# An antibody Fv on the helical face of a transcriptional regulator

The target was a transcriptional regulator from Pseudoalteromonadaceae, and the chain used here may be only one domain of it. The binder was an antibody Fv, a VH paired with a VL. The structures and the outcomes below are all computed: each reports how binding was predicted to change, and nothing was measured. Residues are numbered sequentially along each chain, not by an antibody scheme.

Target sequence: MKNNALKKAINIFGDQTSLSKAIGCSQQNISYWLKTGKVAADKVIPLERATGIPRYEFRPDIFPDDNDNNKRAA

Starting design: VH: QVQLVESGGGLVQPGGSLRLSCAASGFTFRYGEMSWVRQAPGKGLEWVSAILVSDGETYYADSVKGRFTISRDNSKNTLYLQMNSLRAEDTAVYYCARRVYDRYSDSLRVVWGQGTLVTVSS VL: QSALTQPASVSGSPGQSITISCTGTSSDVGGYSVDSWYQQHPGKAPKLMIYGVSTRPSGVSNRFSGSKSGNTASLTISGLQAGDEADYYCSSYAASTPLYVFGTGTKVEIK

Folding the sequences together gives this model.
């Protein structure tokens, strides 16, 4: 469960450096978030934009999934 | 399942206007990117415009800035492209597309409509 | 904002392998590992074949593989079949657009 969304994001971009460029942070930020299991709040929307992965998969504590119908992401 | 259906294409004179629609079914407009991609006859694909569904931020190719407007109506699950000041070089099949990571298949998914033809000719 | 450069056509015999190149810049192909490949048959919408440089979406044959070196991404089709005859487009993330740009397209012909 922890880091699943961030690992998916890295897979879409191929490596941490490419993802960091796309969302405006450093590769070290990505590596740190993998260790802590917690993406920075201000990078959640950039991550959703860049990857298509819904914001609630990165930080459900900030962006809860209010509608179970969206779990499929159809 | 998930389906995108474009409509509103047709023949129009240079300088004219046209509004394309993309009706979505099988999902709700909450997240992801919706875009318009066009293809002139016998030519390649060209990105035209995109909208981030979550916050409504929009983007345009330089060739259409100021002339085209992307918008959406979440209550109708429909994406729009308003095309003004049309030129012959805008002649193309226009596709709408949705780019989203599908958590159930654990894969990036890009869904395309069938396309709608716009012909700009005097 | 410039299209990515692809050869206009590539041909091969049934059963052979072919490779399609896609050359960009350090601001797109060389700067991001997000290269995608689309297959398009005449009169049809494109189909995603590869994303993230080398990842196949669910349902895409393992005869299709992707790679990248420097500013050039490549799609390799092994075991060519008649159904592979189509147009192929690469796409990459480009900061200037700020999402994606397409290549010029490559027609694959089976001889």
């Amino acid at each position: 469960m922890k880091n699943n969304a961030l690992k998916k994001a890295i897979n879409i971009f191929g490596d941490q450096t490419s993802l960091s460029k796309a969302i405006g942070c450093s590769q070290q930020n990505i590596s740190y978030w993998l260790k802590t299991g917690k993406v920075a709040a201000d990078k959640v929307i950039p991550l959703e934009r860049a990857t298509g992965i819904p914001r609630y998969e990165f930080r459900p504590d900030i962006f809860p999934d209010d509608n179970d119908n969206n779990k499929r992401a159809a | 399942q998930v389906q995108l259906v474009e409509s509103g294409g047709g023949l129009v004179q240079p300088g004219g206007s046209l509004r394309l629609s993309c009706a979505a079914s099988g999902f709700t407009f909450r997240y992801g990117e919706m875009s318009w991609v066009r293809q002139a006859p016998g030519k390649g694909l060209e990105w035209v415009s995109a909208i981030l569904v979550s916050d409504g931020e929009t983007y345009y190719a330089d060739s259409v800035k100021g002339r085209f407007t992307i918008s959406r109506d979440n209550s109708k699950n429909t994406l729009y492209l308003q095309m003004n000041s049309l030129r012959a070089e805008d002649t193309a099949v226009y596709y709408c597309a949705r780019r989203v990571y599908d958590r159930y298949s654990d894969s990036l998914r890009v869904v395309w409509g069938q396309g709608t033809l716009v012909t700009v000719s005097s | 904002q410039s299209a990515l450069t692809q050869p206009a056509s590539v041909s091969g015999s049934p059963g052979q392998s072919i490779t399609i190149s896609c050359t960009g810049t350090s601001s797109d192909v060389g700067g991001y590992s997000v290269d995608s490949w689309y297959q398009q048959h005449p009169g049809k919408a494109p189909k995603l074949m590869i994303y993230g440089v080398s990842t196949r979406p669910s349902g895409v044959s393992n005869r299709f593989s992707g790679s990248k070196s420097g500013n050039t991404a490549s799609l390799t089709i092994s075991g060519l079949q008649a159904g592979d005859e189509a147009d192929y487009y690469c796409s990459s993330y480009a900061a200037s657009t700020p999402l994606y740009v397409f290549g010029t397209g490559t027609k694959v012909e089976i001889k």

In its modelled pose, the starting design straddled two stretches of the target. VL covered the first, from Ile12 to Ala22. VL Ser33, in the first VL loop, hydrogen-bonded with Phe13, Gly14, Asp15 and Ser18, while VL Val34 lay on Phe13 and VL Tyr32 and Tyr93 met Ala22. VH covered the second, from Glu48 to Glu57. VH Leu52 and Tyr59 lay on Arg49, VH Ser54 hydrogen-bonded to Arg55, and the side chain of VH Arg99 reached the backbone of Ala50. VH Tyr101 rested on Lys8 and Ile53, and VH Arg103 formed a salt bridge with Glu57. This was the first "best design so far", against which each mutant was compared until another took its place.

## The VH loops over Arg49, Arg55 and the target's tail

The mutant with VH F27Y, VH S54V and VL G52S was predicted to underperform the best design so far, which stayed in place. VH Ser54 had hydrogen-bonded to target Arg55, and valine has no polar side-chain group to do so, a possible part of the loss. VH Phe27 had no steady contact, and VL Gly52 only grazed Asn11 and Ile12. None of the new side chains could be placed reliably.

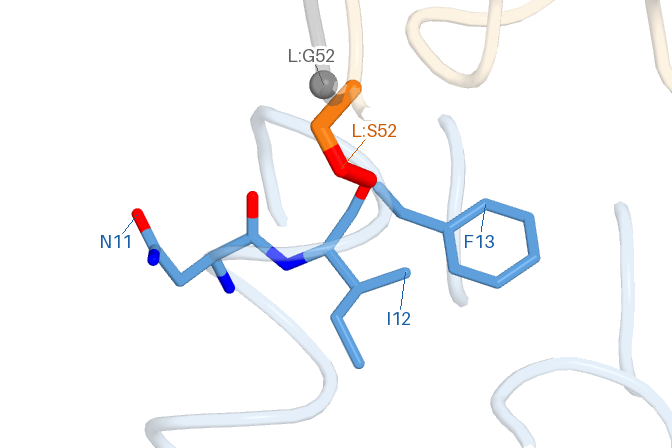
VL G52S near target Asn11, Ile12 and Phe13, with the old side chain in gray, the new one in orange and the target's residues in blue. Here and below, any dashes link polar atoms that lie close in one sampled model; the text follows the consensus of the predictions, so the two can differ.

The mutant with VH R30H and VH Y101D probably bound about as strongly as the best design so far, by prediction, and was not carried forward. VH His30 kept its predecessor's light touch on Asp66 and Asn67. At 101, the tyrosine's packing on Lys8 and Ile53 gave way to a salt bridge between aspartate and Lys8, with target Glu57 an unfavorable like charge nearby. The pose shifted too, costing the Arg99 and Arg103 bonds but gaining a salt bridge from VH Asp55 to Arg55. Gains and losses may roughly have cancelled.

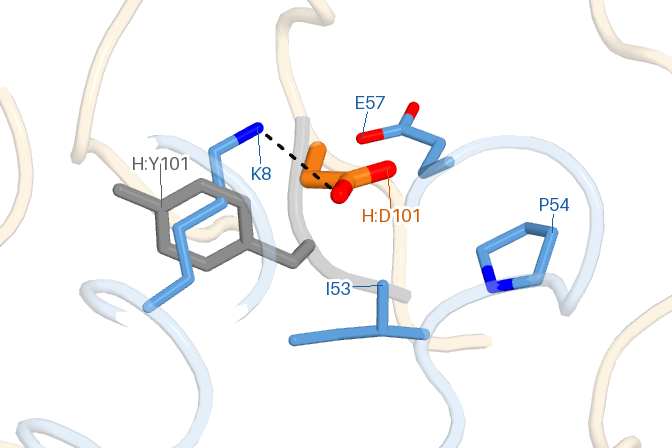
VH Y101D near target Lys8, Ile53, Pro54 and Glu57, with the old binder laid onto the new pose.

With VH R99G and VH Y104S, both in the third VH loop, the binder's predicted hold on the target was weaker, and the best design so far stood. VH Arg99 had reached the backbone of Ala50 with its side chain; glycine has none, so that bond could not be kept. VH Tyr104 had lain on Lys71 and Arg72 in the target's tail, and the place of its serine was uncertain.

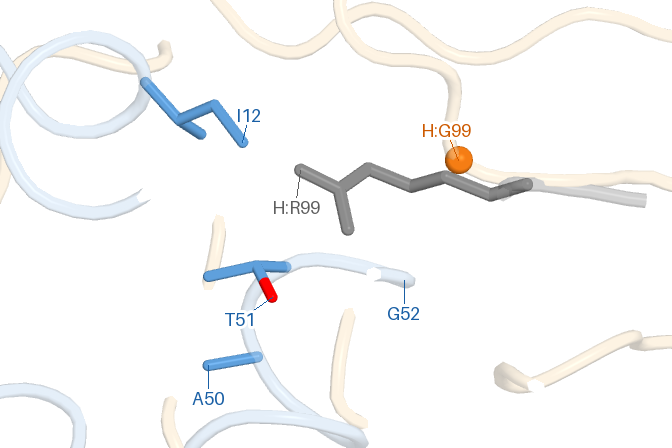
VH R99G near target Ile12, Ala50, Thr51 and Gly52.

Given VH S54V and VH Y104S together, predicted binding dropped, and the best design so far was kept. Both changes had already appeared in weaker mutants, each in other company. The hydrogen bond to Arg55 was again beyond valine's side chain, and serine lacks the aromatic ring that had covered Lys71 and Arg72. The two effects cannot be separated.

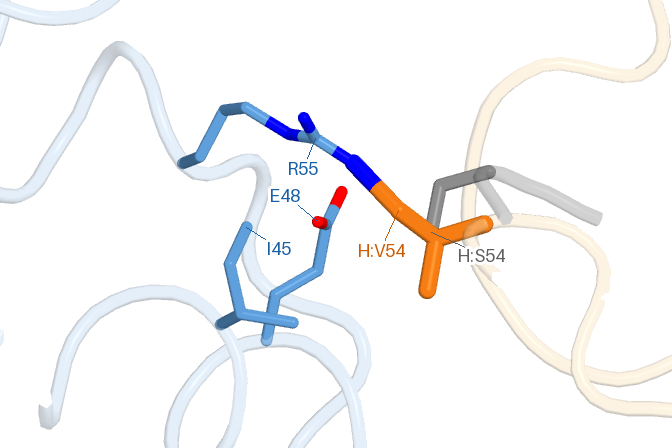
VH S54V near target Ile45, Glu48 and Arg55.

## The VL loops over Phe13 and Ala22, and VH Tyr101

The predicted affinity of the mutant with VL S33T and VL V34W came out behind the best design so far, which remained. These neighbors in the first VL loop sat at the heart of the VL contact, Ser33 with its hydrogen bonds from Phe13 to Ser18 and Val34 against Phe13. Tryptophan is far bulkier than valine and may not have fitted there, but neither new residue had a pose firm enough to show it.

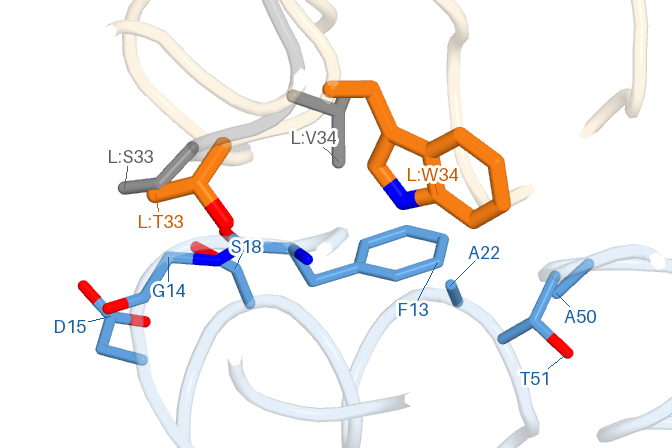
VL S33T and V34W near target Phe13, Gly14, Asp15, Ser18, Ala22, Ala50 and Thr51, with the mutant laid onto the earlier design's pose.

The mutant with VH F27L and VL Y93Q was predicted to do worse than the best design so far, which was retained. VL Tyr93, in the third VL loop, had packed on Ala22; glutamine is polar and has no ring, so it probably suited that nonpolar neighbor less well. VH Phe27 had made no steady contact, which leaves little to say about its change to leucine.

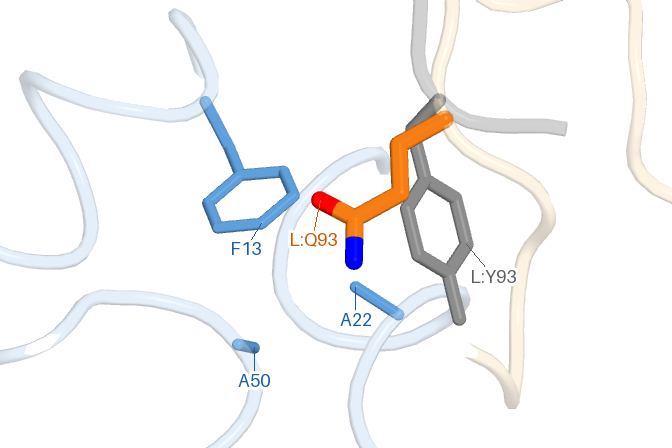
VL Y93Q near target Phe13, Ala22 and Ala50.

The mutant with VH Y101P, VL Y32W and VL L99F probably bound less strongly, by prediction, and the best design so far was unchanged. Proline at VH 101 offers neither the ring that had rested on Lys8 and Ile53 nor a charge for Lys8, a plausible part of the loss. VL Tyr32 had packed on Lys21 and Ala22, and VL Leu99 had brushed Arg49. How their larger replacements sat was unclear.

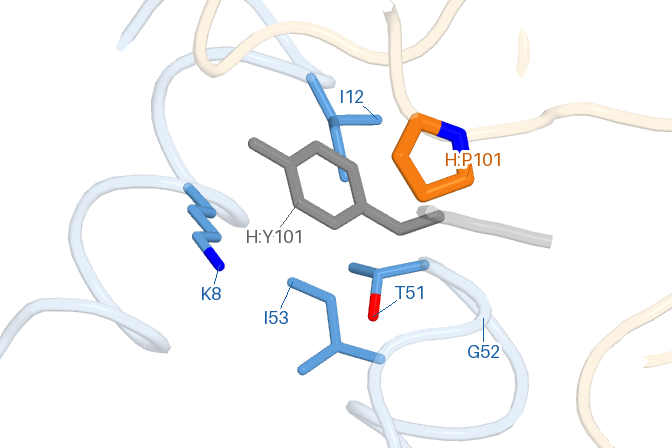
VH Y101P near target Lys8, Ile12, Thr51, Gly52 and Ile53.

With VH Y101F, VL S33Y and VL Y93E, the predicted grip on the target was weaker, and the best design so far carried on. Phenylalanine at VH 101 removes only a hydroxyl. The VL changes were more drastic: a bulky ring replaced Ser33, and a negative charge replaced the tyrosine beside nonpolar Ala22. That charge may have hurt, though no single change can be blamed.

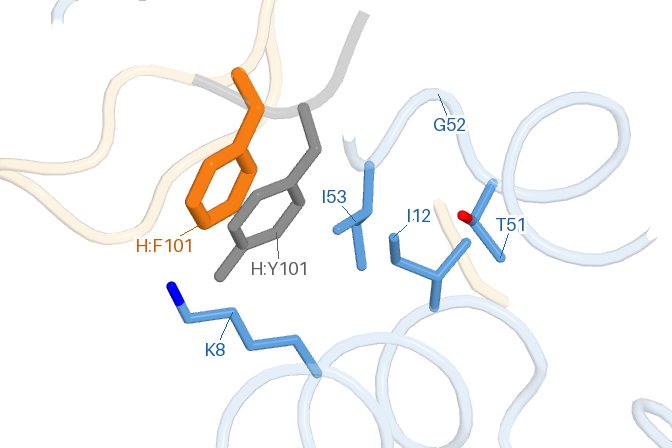
VH Y101F near target Lys8, Ile12, Thr51, Gly52 and Ile53, with the mutant laid onto the earlier design's pose.

Given VH R30I, VH R98G and VL G52A, predicted binding fell, and the best design so far stayed. All three original residues had made only glancing contacts: VH Arg30 with Asp66 and Asn67, VH Arg98 with Ala73, and VL Gly52 with Asn11 and Ile12. Such faint contacts do not explain the drop.

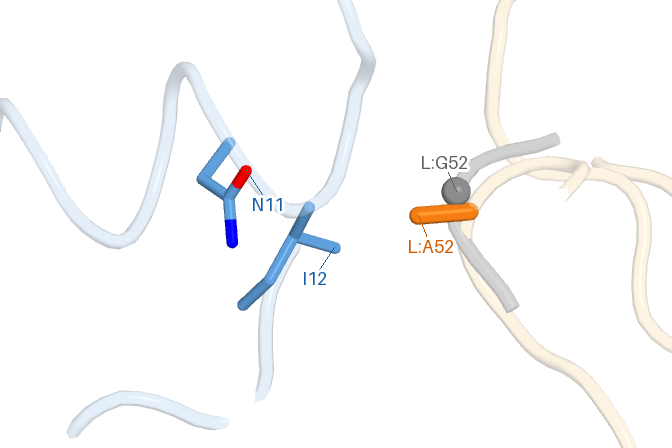
VL G52A near target Asn11 and Ile12.

## The first VL loop, and the contacts on Arg49

The predicted affinity of the mutant with VL G30E and VL D35S came out far ahead, and it became the best design so far. Neither original residue had made a steady contact. Now the backbone of VL Glu30 hydrogen-bonded to Lys21, and VL Ser35 lay against Phe13, where a small uncharged side chain probably sits more easily than aspartate. The pose shifted as well. VL Tyr93 gained Phe13 and VH Leu108 gained Ile12, while VL Tyr32 and Val34 let go of their partners. The two changes came together, so neither earns the credit alone.

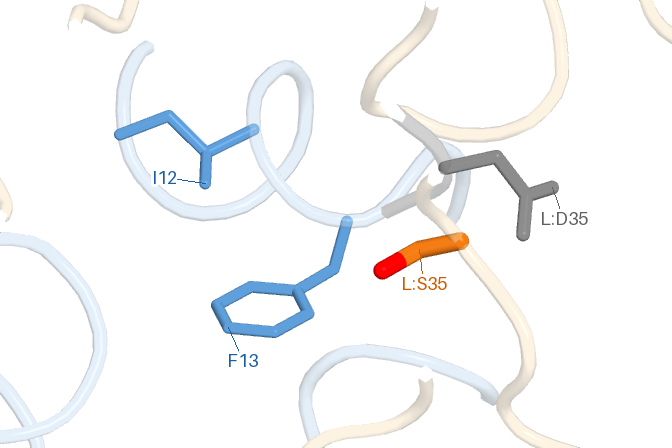
VL D35S near target Ile12 and Phe13.

The mutant with VH Y59D and VL P98T was predicted to fall far short of this new best, which was kept. VH Tyr59 had both packed on and hydrogen-bonded to Arg49. Aspartate made no steady contact there; VH Glu33 formed a salt bridge with Arg49 instead. VL Thr98 only grazed Arg49, and VL Tyr93 lost its hydrogen bond to the same residue. Two acids near one arginine may have been one too many.

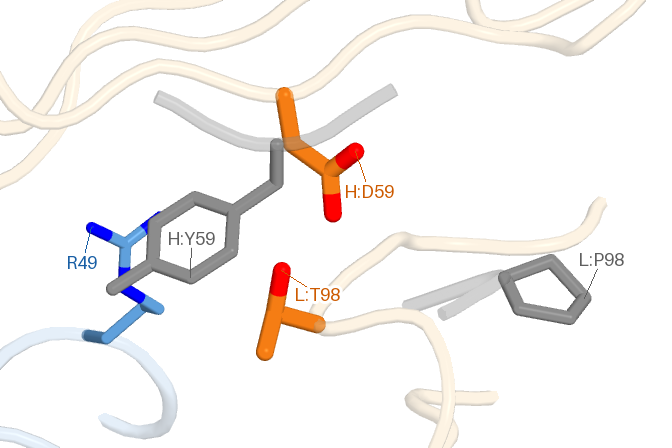
VH Y59D and VL P98T near target Arg49.

The mutant with VH R99M and VL Y93E probably bound much less strongly, by prediction, leaving the best design so far in place. Methionine cannot hydrogen-bond to the backbone of Ala50 as arginine's side chain had. VL Tyr93 by now touched Phe13, Ala22, Arg49 and Ala50, so its ring had more to lose than before. Neither replacement could be placed with confidence.

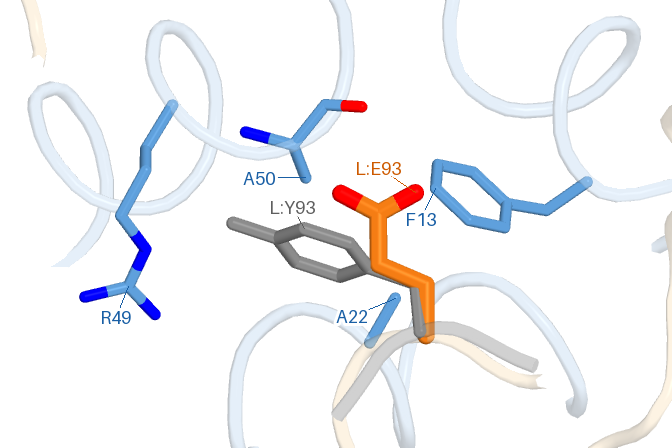
VL Y93E near target Phe13, Ala22, Arg49 and Ala50, with the mutant laid onto the earlier design's pose.

With VH Y101F, VL V29E and VL S33W, the binder's hold was predicted to be weaker, and the best design so far remained. Yet VH Phe101 kept the same packing on Lys8, Ile12 and Ile53, and VL Trp33 added Ser18 to its contact with Lys21. Only the faint touch of VL Val29 on Lys21 disappeared. The contacts do not account for this result.

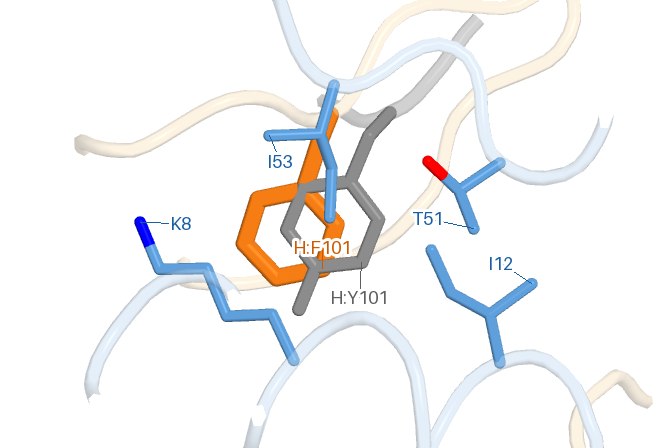
VH Y101F near target Lys8, Ile12, Thr51 and Ile53.

Given VH Y31R, VH Y101F and VL G52Q, predicted binding dropped sharply, and the best design so far was retained. VH Tyr31 had packed on Pro54, and arginine brings a charge in place of that ring. VL Gly52 now shared a backbone-to-backbone hydrogen bond with Ile12, which a long side chain at that position may have disturbed. The new residues' positions were too uncertain to apportion the loss.

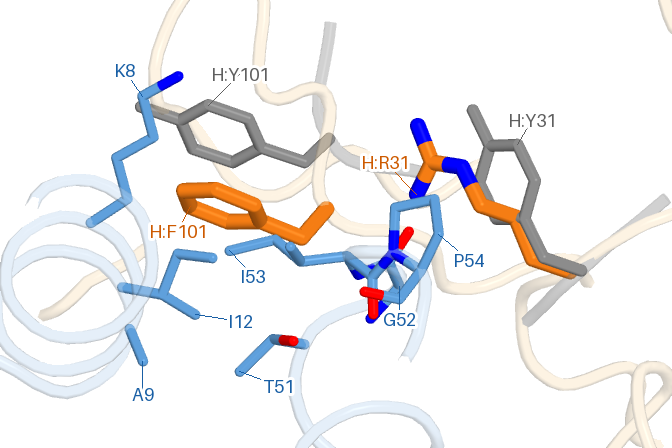
VH Y101F and Y31R near target Lys8, Ala9, Ile12, Thr51, Gly52, Ile53 and Pro54, with the mutant laid onto the earlier design's pose.

## VH 33, 59 and 99 around Arg49, and their neighbors

The predicted affinity of the mutant with VH E33V, VH R99Q and VL P98T came out ahead, and it became the best design so far. VH Val33 still packed on Arg49, and VL Thr98 now did too. VH Gln99 kept a side-chain hydrogen bond to the target's backbone, at Thr51 rather than Ala50, as its polar side chain allows. Salt bridges to Glu57 and Lys8 were lost and one to Asp66 was gained. The net gain belongs to the set of three.

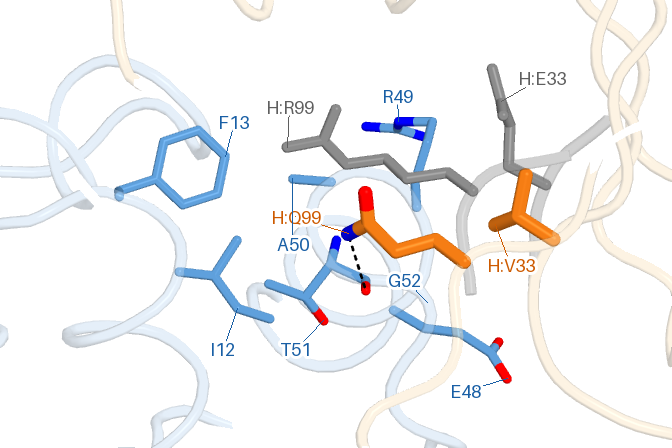
VH R99Q and E33V near target Ile12, Phe13, Glu48, Arg49, Ala50, Thr51 and Gly52.

The mutant with VH Y101F, VL Y51L and VL G52D was predicted to fall well behind the best design so far, which stayed. VL Tyr51, a framework residue, had packed on Asn11 and Ile12, and VL Gly52 had held its backbone bond to Ile12. Aspartate adds both a side chain and a charge at 52, which may have upset that bond, but no reliable pose was available to check.

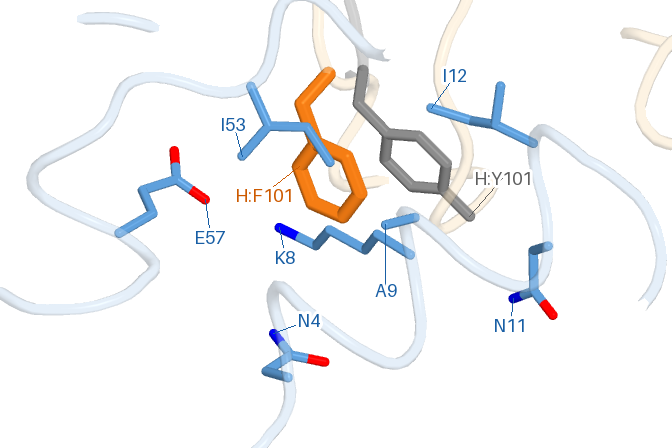
VH Y101F near target Asn4, Lys8, Ala9, Asn11, Ile12, Ile53 and Glu57, with the mutant laid onto the earlier design's pose.

The mutant with VH Y31D and VL S35R probably bound less strongly, by prediction, so the best design so far was kept. VH Asp31 still touched Pro54 but exchanged packing on Tyr56 for a hydrogen bond and lost the one to Asp66. VL Arg35 no longer made steady contact with Phe13, perhaps because a long, charged side chain suits that aromatic neighbor poorly. The hydrogen bond from VL Ser33 to Ser18 also went.

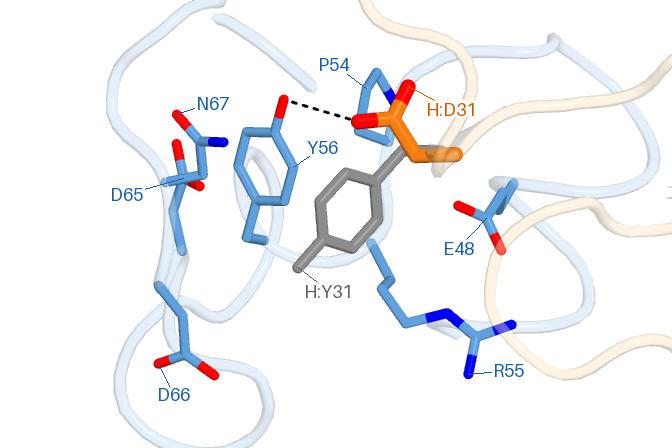
VH Y31D near target Glu48, Pro54, Arg55, Tyr56, Asp65, Asp66 and Asn67.

With VH Y59D, VH S105G and VL A94D, the binder's predicted hold on the target was stronger, and this mutant became the best design so far. VH Asp59 now formed a salt bridge with Arg49, as opposite charges can. The same change had made no such contact while Glu33 was present; with valine at 33, aspartate may have had less competition for the arginine. VH Glu57 also bridged Arg49, and VH Tyr101 regained Ile53. VH Gly105 only grazed Lys8 and VL Asp94 touched nothing steadily, so their share is unclear.

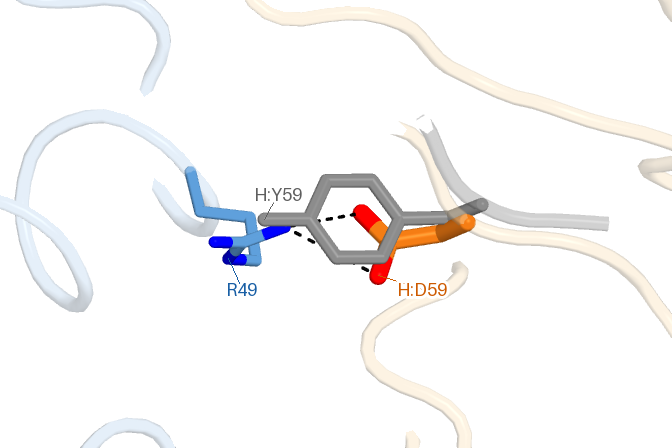
VH Y59D near target Arg49.

That last mutant was the best design overall, predicted to bind far more strongly than the starting design. It carried VH E33V, Y59D, R99Q and S105G, and VL G30E, D35S, A94D and P98T.

Final design: VH: QVQLVESGGGLVQPGGSLRLSCAASGFTFRYGVMSWVRQAPGKGLEWVSAILVSDGETDYADSVKGRFTISRDNSKNTLYLQMNSLRAEDTAVYYCARQVYDRYGDSLRVVWGQGTLVTVSS VL: QSALTQPASVSGSPGQSITISCTGTSSDVEGYSVSSWYQQHPGKAPKLMIYGVSTRPSGVSNRFSGSKSGNTASLTISGLQAGDEADYYCSSYDASTTLYVFGTGTKVEIK

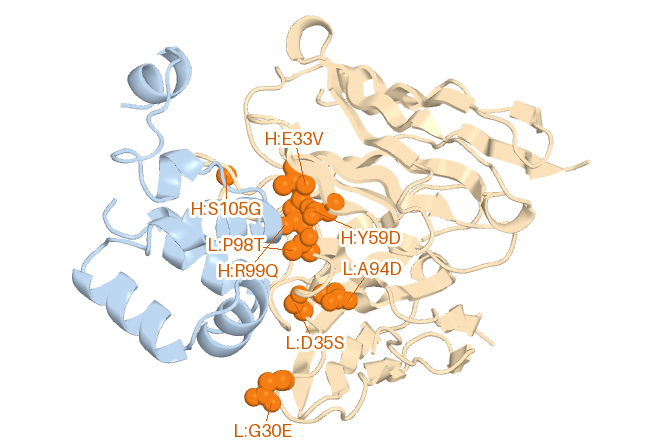
The whole final complex, with the target in pale blue, the binder in pale orange and the side chains that differ from the start as orange spheres.

## What this target wants from a binder

The predictions favor a binder that treats target Arg49 as the center of the VH contact. Acids at VH 57 and 59 pair with it, while valine at 33 and leucine at 52 pack on it. The setting matters: aspartate at 59 went with a large loss beside Glu33 and with a gain beside Val33, though other changes came along both times.

VH 99 favors a side chain that can hydrogen-bond to the target's backbone at Ala50 or Thr51. Arginine and glutamine did so; mutants with glycine or methionine fared worse. VH 54 favors serine, which bonds to Arg55, over valine. At VH 31, tyrosine against Pro54 and Tyr56 looks preferable to arginine or aspartate. Tyrosine at VH 101 is the safe choice over Lys8, Ile12 and Ile53, but the evidence is mixed: aspartate came out even in the original setting, and phenylalanine was never tested alone.

On the VL side, the predictions favor tyrosine at 93 over glutamine or glutamate, for Phe13, Ala22 and Ala50. They favor a small, uncharged residue at 35 beside Phe13, and serine at 33 over anything larger. Glycine is best left at 52, since mutants with serine, alanine, glutamine or aspartate there all did worse. Most of these changes were tried in company, so each is a lean rather than a rule.